Target, DNA-binding protein HU-2: MGKTFSKSDLVDAVAAQTGFAKTNVKDMLDATLGVITAQTEAGSKVTLMGFGSFEQRQKKARMGRNPATGEQVEIPASAHLAFKPAKPKKS

Starting minibinder: SDYIRRLRAAESPKEVLEVGKDIIREVSKEYGDSEVTIRLFEEVMKLMPSRKLAIMLLAFFLILRRLATGGRSKHDRLIRAVIEEGRRVAAQ

Backbone model:
């Protein structure tokens, strides 16, 4: 079975590479991911130059109908976050 | 060319933000998409309560970029210098 590389493992690896305290790395990662989520939920595409882009596909809440009663009901919004990596240029 | 001097002279997260935006613009000239990255940097920087953390955040962004480019950017010397400044302030 393939290994899952957890958020904690990522924080540990970045802290080791930078010398930053793990708590600082976690805070920066959380803040960055939180902003990416908020911006993509607002309909923006987020790009980090040289790394890739983040985009959320959103299905808005809409009205449907209960087929048993004919009564109007709300179908709730749904969304998922998609990532597209940047391709490095050959030099 | 004096970006590191300006970064070291910055005394607040706001001053770090302004220097950081200039640095991101410079290192992003090859990709032409600097303003989107700058917007992300601005929003995350609002959550950094200190000069130290602000400089570390800038270094964090540049580490991500450097890893993605394998260090082959023509701005790699500047990128490395900013990353080293982040390490220095983190050790304080």
């Amino acid at each position: 079975m393939g290994k899952t590389f957890s958020k904690s493992d990522l924080v540990d690896a970045v802290a080791a590479q930078t010398g930053f305290a793990k708590t600082n790395v976690k805070d920066m990662l959380d803040a960055t991911l939180g902003v990416i989520t908020a911006q993509t939920e607002a309909g923006s595409k987020v790009t980090l130059m040289g790394f890739g882009s983040f985009e959320q596909r959103q299905k808005k809440a809409r009205m449907g109908r209960n087929p048993a009663t004919g009564e109007q009901v709300e179908i709730p919004a749904s969304a998922h976050l998609a990532f597209k990596p940047a391709k490095p240029k050959k030099s | 060319s004096d970006y590191i001097r300006r970064l070291r002279a910055a005394e607040s997260p706001k001053e770090v933000l302004e220097v950081g935006k200039d640095i991101i613009r410079e290192v992003s000239k090859e990709y032409g998409d600097s303003e989107v990255t700058i917007r992300l940097f601005e929003e995350v920087m609002k959550l950094m309560p200190s000069r130290k953390l602000a400089i570390m955040l800038l270094a964090f962004f540049l580490i991500l970029r450097r890893l993605a480019t394998g260090g082959r950017s023509k701005h790699d010397r500047l990128i490395r210098a900013v990353i080293e400044e982040g390490r220095r302030v983190a050790a304080q």

All structures and binding outcomes described here were predicted by computation, not measured.

## Trial 1: T37Y and V44Y

Two residues in binder helix 3 became tyrosine. Thr37 had hydrogen-bonded to the backbone of target Thr47 and Met49, and Val44 had rested against target Ala31, Thr32 and Val35. When the binder took on both substitutions, its predicted engagement was severely impaired, and the starting design remained the baseline. The variant could not be placed reliably on the target. The large rings may have crowded the interface, but their effects could not be separated.

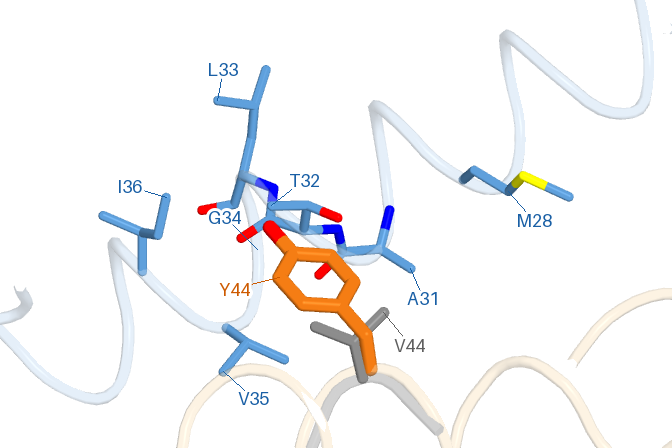
V44Y laid onto the earlier design's pose, with the old side chain gray, the new one orange, and target residues, including Ala31, Thr32 and Val35, blue. Here and below, any dashes link polar atoms that lie close in one sampled model; the description keeps to bonds found in a majority of the models.

## Trial 2: Y31S

Tyr31, in binder helix 2, had lain against target loop residues Met49 and Gly50. Predicted binding after Y31S was about the same, and the baseline stood. The serine only grazed target Lys89, while binder Ile24 picked up contact with target Met49, perhaps making up for the missing ring.

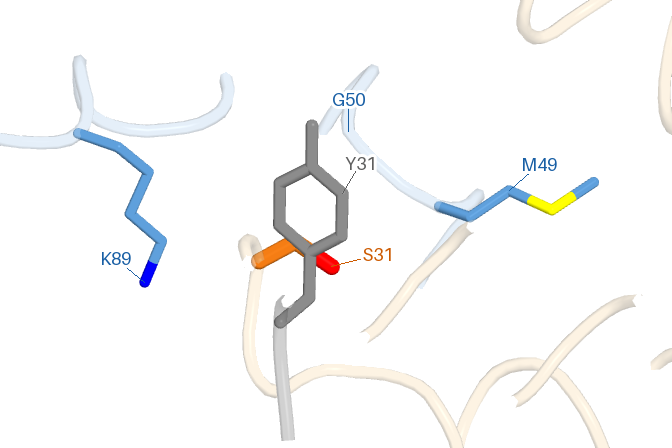
Y31S with target Met49, Gly50 and Lys89.

## Trial 3: E43D and A59L

Binder Glu43, in helix 3, had touched target Val35, while Ala59, in helix 4, had just reached target Phe20. With E43D and A59L in place, the target was predicted to be engaged less well than by the baseline. No dependable pose emerged to show whether the shorter acid or the bulkier leucine was responsible.

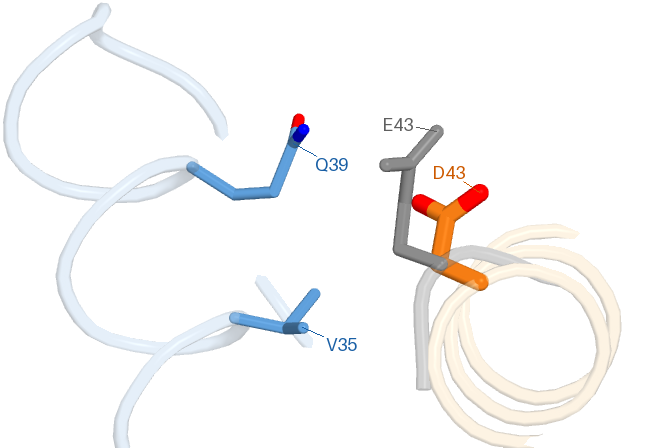
E43D with target Val35 and Gln39.

## Trial 4: L53I and A59L

Both substitutions lay in binder helix 4, where Leu53 had contacted target Asn24 and Ala59 had brushed target Phe20. As long as this pair was included, the binder was expected to underperform the baseline. Its placement was again uncertain. A59L was common to this trial and the previous one, hinting at too little room for leucine, although it was never tested alone.

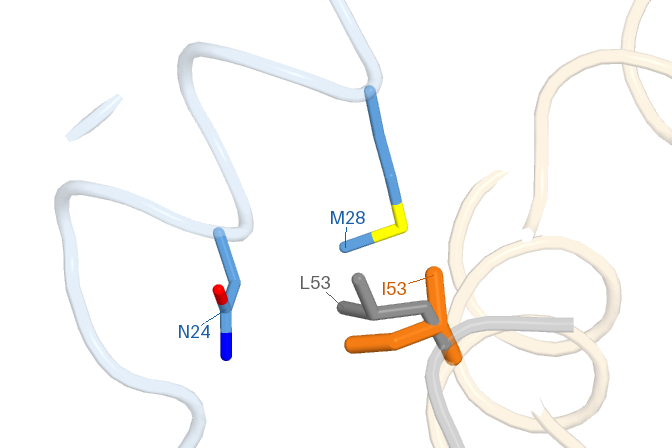
L53I with target Asn24 and Met28.

## Trial 5: I63A

Binder Ile63, in helix 4, had sat against target Thr18. Trimming it to alanine greatly improved predicted binding, and I63A entered the baseline. Ala63 contacted target Gln17, and binder Leu40, Ala59 and Phe60 gained packing against target Thr32, Phe20 and Val25, respectively. Gains spread this widely suggested that the branched isoleucine had kept the binder from settling against the target's helices.

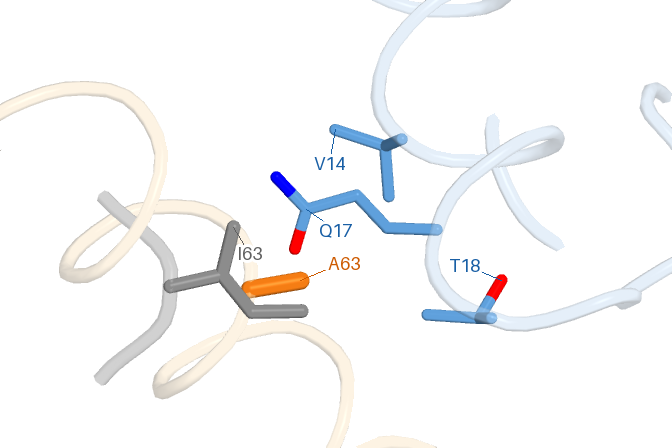
I63A with target Val14, Gln17 and Thr18.

## Trial 6: L40F and R87K

Leu40, in binder helix 3, had nestled among target Thr32, Val35, Ile36 and Val46. Arg87, in binder helix 5, had hydrogen-bonded to the backbone of target Gln17 and leaned on Thr18. The L40F and R87K form was predicted to grip the target far less tightly and was dropped.

Phe40 kept the leucine's partners and added target Leu48, while Lys87 stayed on target Thr18 without the hydrogen bond. Elsewhere, binder Phe61 and Leu64 left target Met49 as binder Ile24 reached it. The ring may have disturbed the fit, or lysine may have been a poor substitute for arginine's longer hydrogen-bonding side chain.

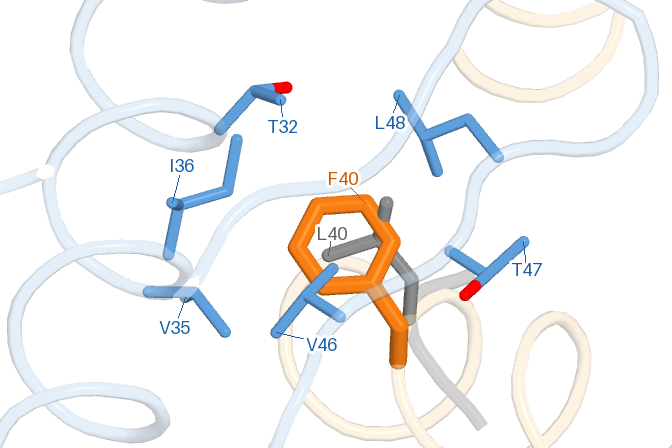
L40F with target Thr32, Val35, Ile36, Val46 and Leu48.

## Trial 7: R65V

Arg65, in binder helix 4, had lain against target Met49. When the binder took on R65V, its predicted engagement was enhanced, and the substitution joined I63A in the baseline. Val65 touched both Leu48 and Met49 of the target. That methionine gained binder Ile24, Val27 and Tyr31 as neighbours and lost binder Phe61 and Leu64. A compact, nonpolar side chain probably suited this greasy patch better than a long, charged one.

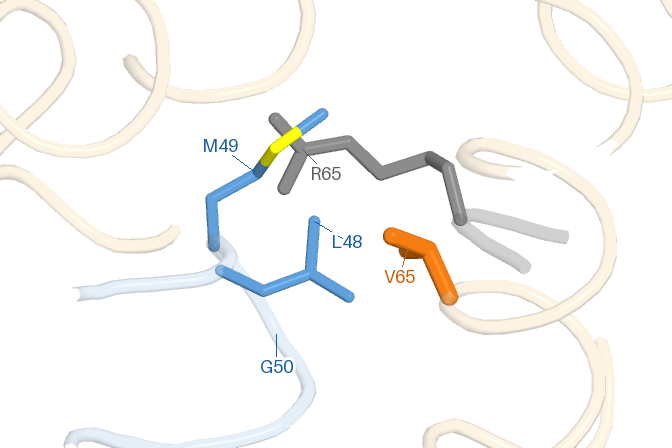
R65V with target Leu48, Met49 and Gly50.

## Trial 8: T37Y

Binder Thr37 had hydrogen-bonded to the backbone of target Thr47 and Met49 and packed against Leu48 and Met49. Predicted binding after T37Y alone was weaker than the baseline's. Tyrosine kept the packing but not the hydrogen bonds, and binder Ile24 and Val27 lost target Met49. Its hydroxyl likely sat too far out to do the job of threonine's.

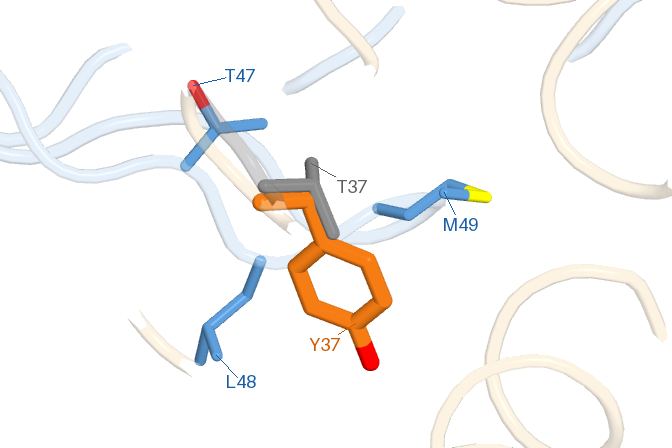
T37Y with target Thr47, Leu48 and Met49.

## Trial 9: E30D

Glu30, in binder helix 2, had made only glancing contact with target Lys89. With E30D in place, the modelled target was engaged about as well as by the baseline, which was retained. Asp30 formed a hydrogen bond with target Lys89, backbone to backbone, but this link to a loop near the chain's end apparently added little.

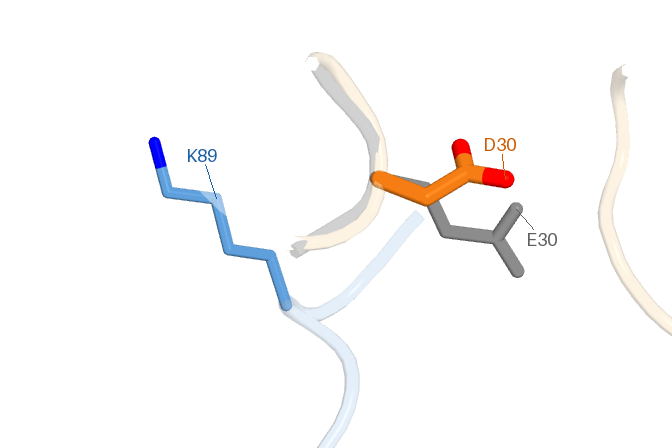
E30D with target Lys89.

## Trial 10: V65W

Binder Val65 had packed against target Leu48 and Met49. As long as V65W was included, the binder was predicted to fall short of the baseline. Tryptophan touched target Met49 and Gly50 but not Leu48. Binder Leu64 also lost target Leu48, and binder Tyr31 lost target Met49. Being nonpolar was seemingly not enough here, since tryptophan, like arginine, fared worse than the smaller valine.

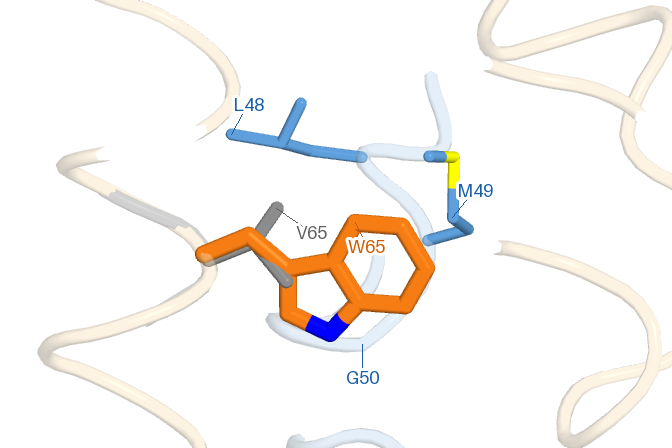
V65W with target Leu48, Met49 and Gly50.

## Trial 11: L53F

In this baseline, binder Leu53 had only skimmed target Met28. L53F tended to leave predicted binding alone and was not carried forward. Phe53 settled on target Met28, binder Leu47 contacted target Ala31, and binder Lys74 hydrogen-bonded to target Ser91. The added contacts brought no clear benefit, possibly because they were peripheral.

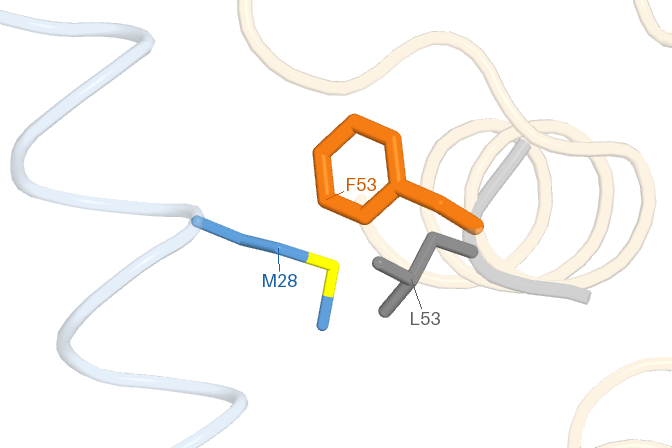
L53F with target Met28.

## Trial 12: L40Q

Binder Leu40 had rested on a hydrophobic patch of target Val35, Ile36 and Val46. The L40Q form was computed to hold the target far less tightly than the baseline. Glutamine hydrogen-bonded to the backbone of target Thr32 and kept Val35 and Val46, but lost Ile36. Binder Thr37 and Leu64 also lost target Leu48, and binder Phe60 lost target Val25. Burying a polar amide probably cost more than the new hydrogen bond repaid.

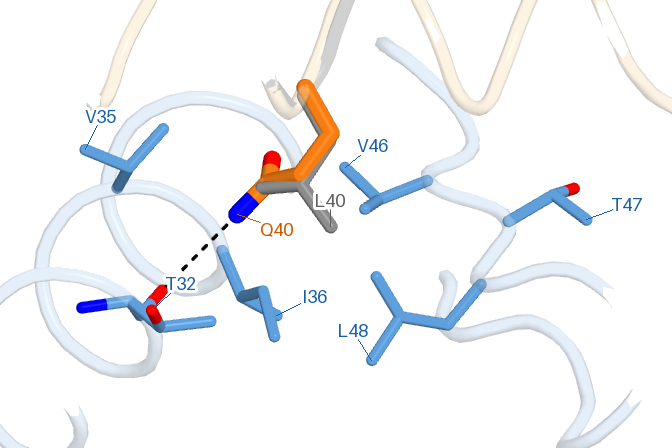
L40Q with target Thr32, Val35, Ile36 and Val46.

## Trial 13: L64V

Leu64, in binder helix 4, had touched target Leu10 and Leu48. When the binder took on L64V, its predicted engagement was roughly preserved, and the baseline kept leucine. Valine held on to target Leu48 and exchanged Leu10 for Phe51, apparently an even trade of hydrophobic partners.

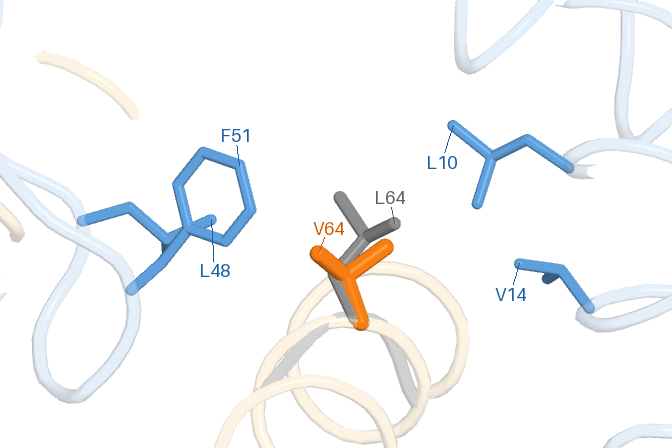
L64V with target Leu10, Val14, Leu48 and Phe51.

## Trial 14: T37R

This trial returned to binder Thr37, which had hydrogen-bonded to the backbone of target Thr47 and Met49. Computed binding after T37R was weaker than the baseline's. Arginine lay against those residues without hydrogen-bonding to either, while binder Val27 and Tyr31 lost target Met49. As with tyrosine, a long side chain seemed unable to replace a hydroxyl held close to the helix.

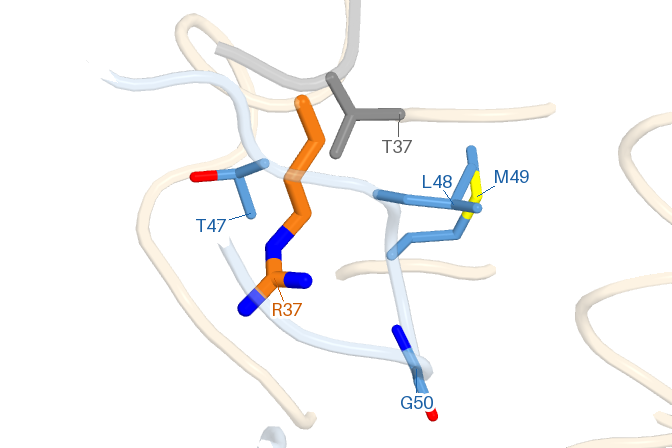
T37R with target Thr47, Leu48, Met49 and Gly50.

## Trial 15: A59Q and F61N

In binder helix 4, Ala59 had lightly touched target Thr18 and Phe20, and Phe61 had packed against target Thr32 and Leu48. With A59Q and F61N in place, predicted engagement was far worse than the baseline's. No trustworthy pose was obtained. Losing the aromatic ring at position 61 and adding polar bulk at position 59 were both plausible causes.

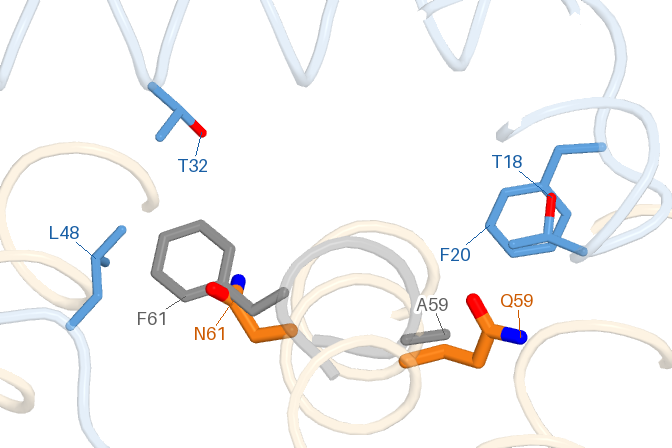
A59Q and F61N with target Thr18, Phe20, Thr32 and Leu48.

## Trial 16: S28G and V36E

Ser28, in binder helix 2, had scarcely reached target Met49, while Val36, in binder helix 3, had contacted the target strand at Val46 and Thr47. With both S28G and V36E included, the binder was expected to outbind the baseline, and both were carried forward.

Gly28 remained at the fringe of target Met49, and Glu36 packed only against target Thr47. Binder Asp33, Leu47 and Met48 gained contact with target Met49, Ala31 and Met28, respectively. Binder Thr37 gave up its hydrogen bond to target Thr47 and its packing on target Leu48, and binder Leu40 lost target Ile36. The binder may have reseated more favorably, but neither substitution could be credited alone.

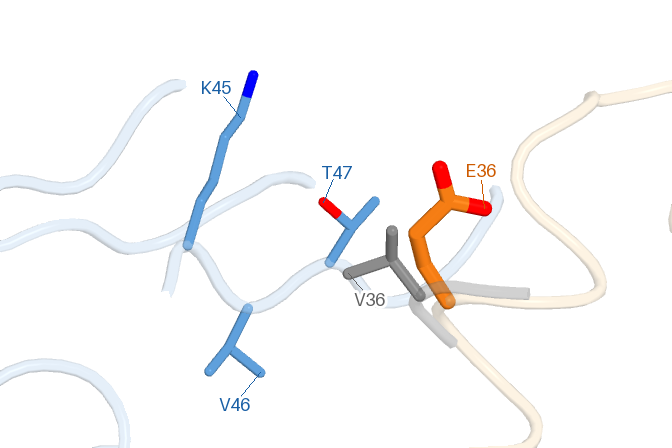
V36E with target Lys45, Val46 and Thr47.

## Trial 17: Y31Q and M56N

Binder Tyr31 had covered target Met49 and Gly50, and Met56, in binder helix 4, had spanned target Phe20, Asn24 and Met28. Together, Y31Q and M56N worsened predicted binding and were set aside. Gln31 made only faint contacts, and Asn56 retained just target Phe20. Since serine had been tolerated at position 31, losing the long, nonpolar methionine seemed the likelier cause, though that earlier trial had used a different baseline.

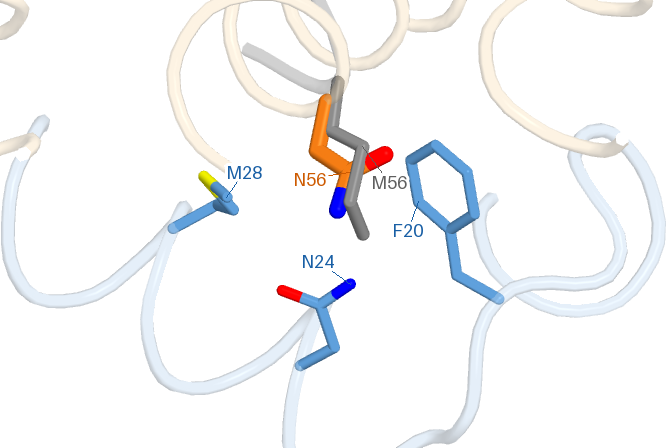
M56N with target Phe20, Asn24 and Met28.

## Trial 18: E30K and L62Y

Binder Glu30 had grazed target Lys89, and Leu62, in binder helix 4, had grazed target Met49. The E30K and L62Y form was predicted to grip less tightly than the baseline. Lys30 still only brushed target Lys89, and Tyr62 found no consistent partner. Binder Glu36 and Thr37 gained hydrogen bonds to target Thr47, but binder Val65, Leu67 and Thr69 lost target Met49, Val14 and Gly50, respectively. Repulsion between the lysines, or a shift of helix 4 around the tyrosine, could have been responsible.

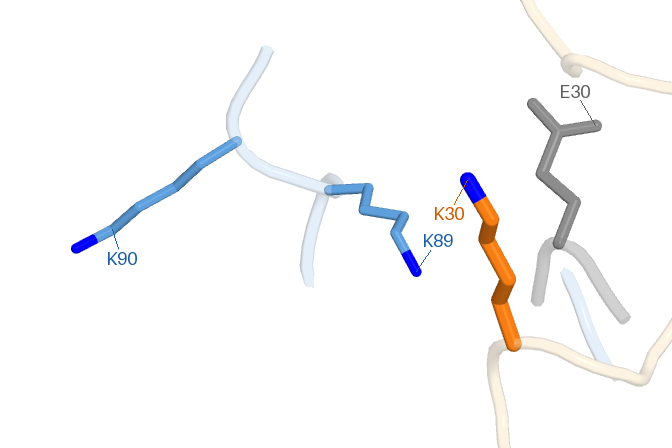
E30K with target Lys89 and Lys90.

## Trial 19: L53E

Binder Leu53 had remained in marginal contact with target Met28. When the binder took on L53E, its predicted engagement was essentially preserved, and the baseline was unchanged. Glutamate made no lasting contact with the target, and packing elsewhere showed both gains and losses. Tolerance of both a ring and a charge suggested that position 53 contributed little.

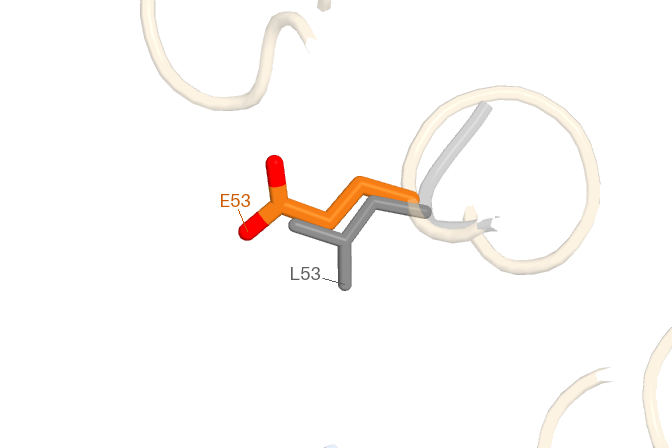
L53E, with no target residue near enough to be drawn.

## The final design and what the target favors

The best design came from trial 16. It carried S28G, V36E, I63A and R65V and was predicted to bind far better than the start.

Final sequence: SDYIRRLRAAESPKEVLEVGKDIIREVGKEYGDSEETIRLFEEVMKLMPSRKLAIMLLAFFLALVRLATGGRSKHDRLIRAVIEEGRRVAAQ

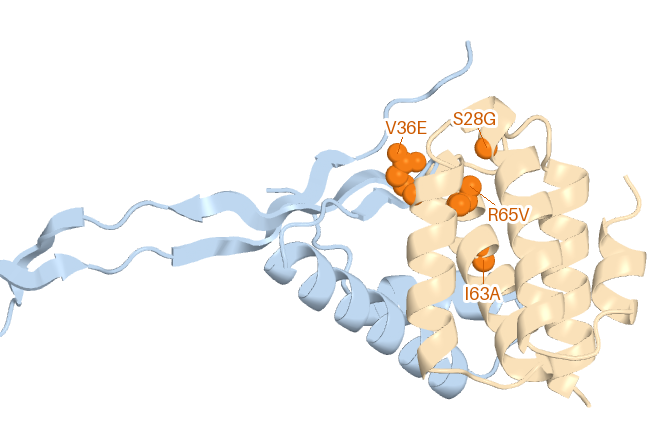
The final complex, with the target pale blue, the binder pale orange, and side chains that differ from the start as orange spheres.

The predictions favored a largely nonpolar face on binder helices 3 and 4. Leu40 and Val44 covered the region around target Val35, Met56 and Phe60 met target Met28, and Phe61, Leu64 and Val65 gathered around target Leu48. Binder helix 2 helped enclose target Met49. Binder Thr37 hydrogen-bonded to the target backbone at Met49, as did binder Arg87 at Gln17 and Thr18.

The clearest preferences in the binder were for small alanine at 63, compact and nonpolar valine at 65, hydrophobic leucine at 40, and threonine's short hydroxyl-bearing side chain at 37. Gly28 and Glu36 were favored as a pair, and the case for keeping Val44, Met56, Ala59, Phe61 and Arg87 rested on double substitutions. Position 53 was permissive, and position 64 accepted valine.

The predictions disfavored bulk at 37, 63 and 65, and possibly at 59, as well as a polar amide at 40. Added contacts or hydrogen bonds did not by themselves improve predicted binding, and the largest gain came from making a side chain smaller.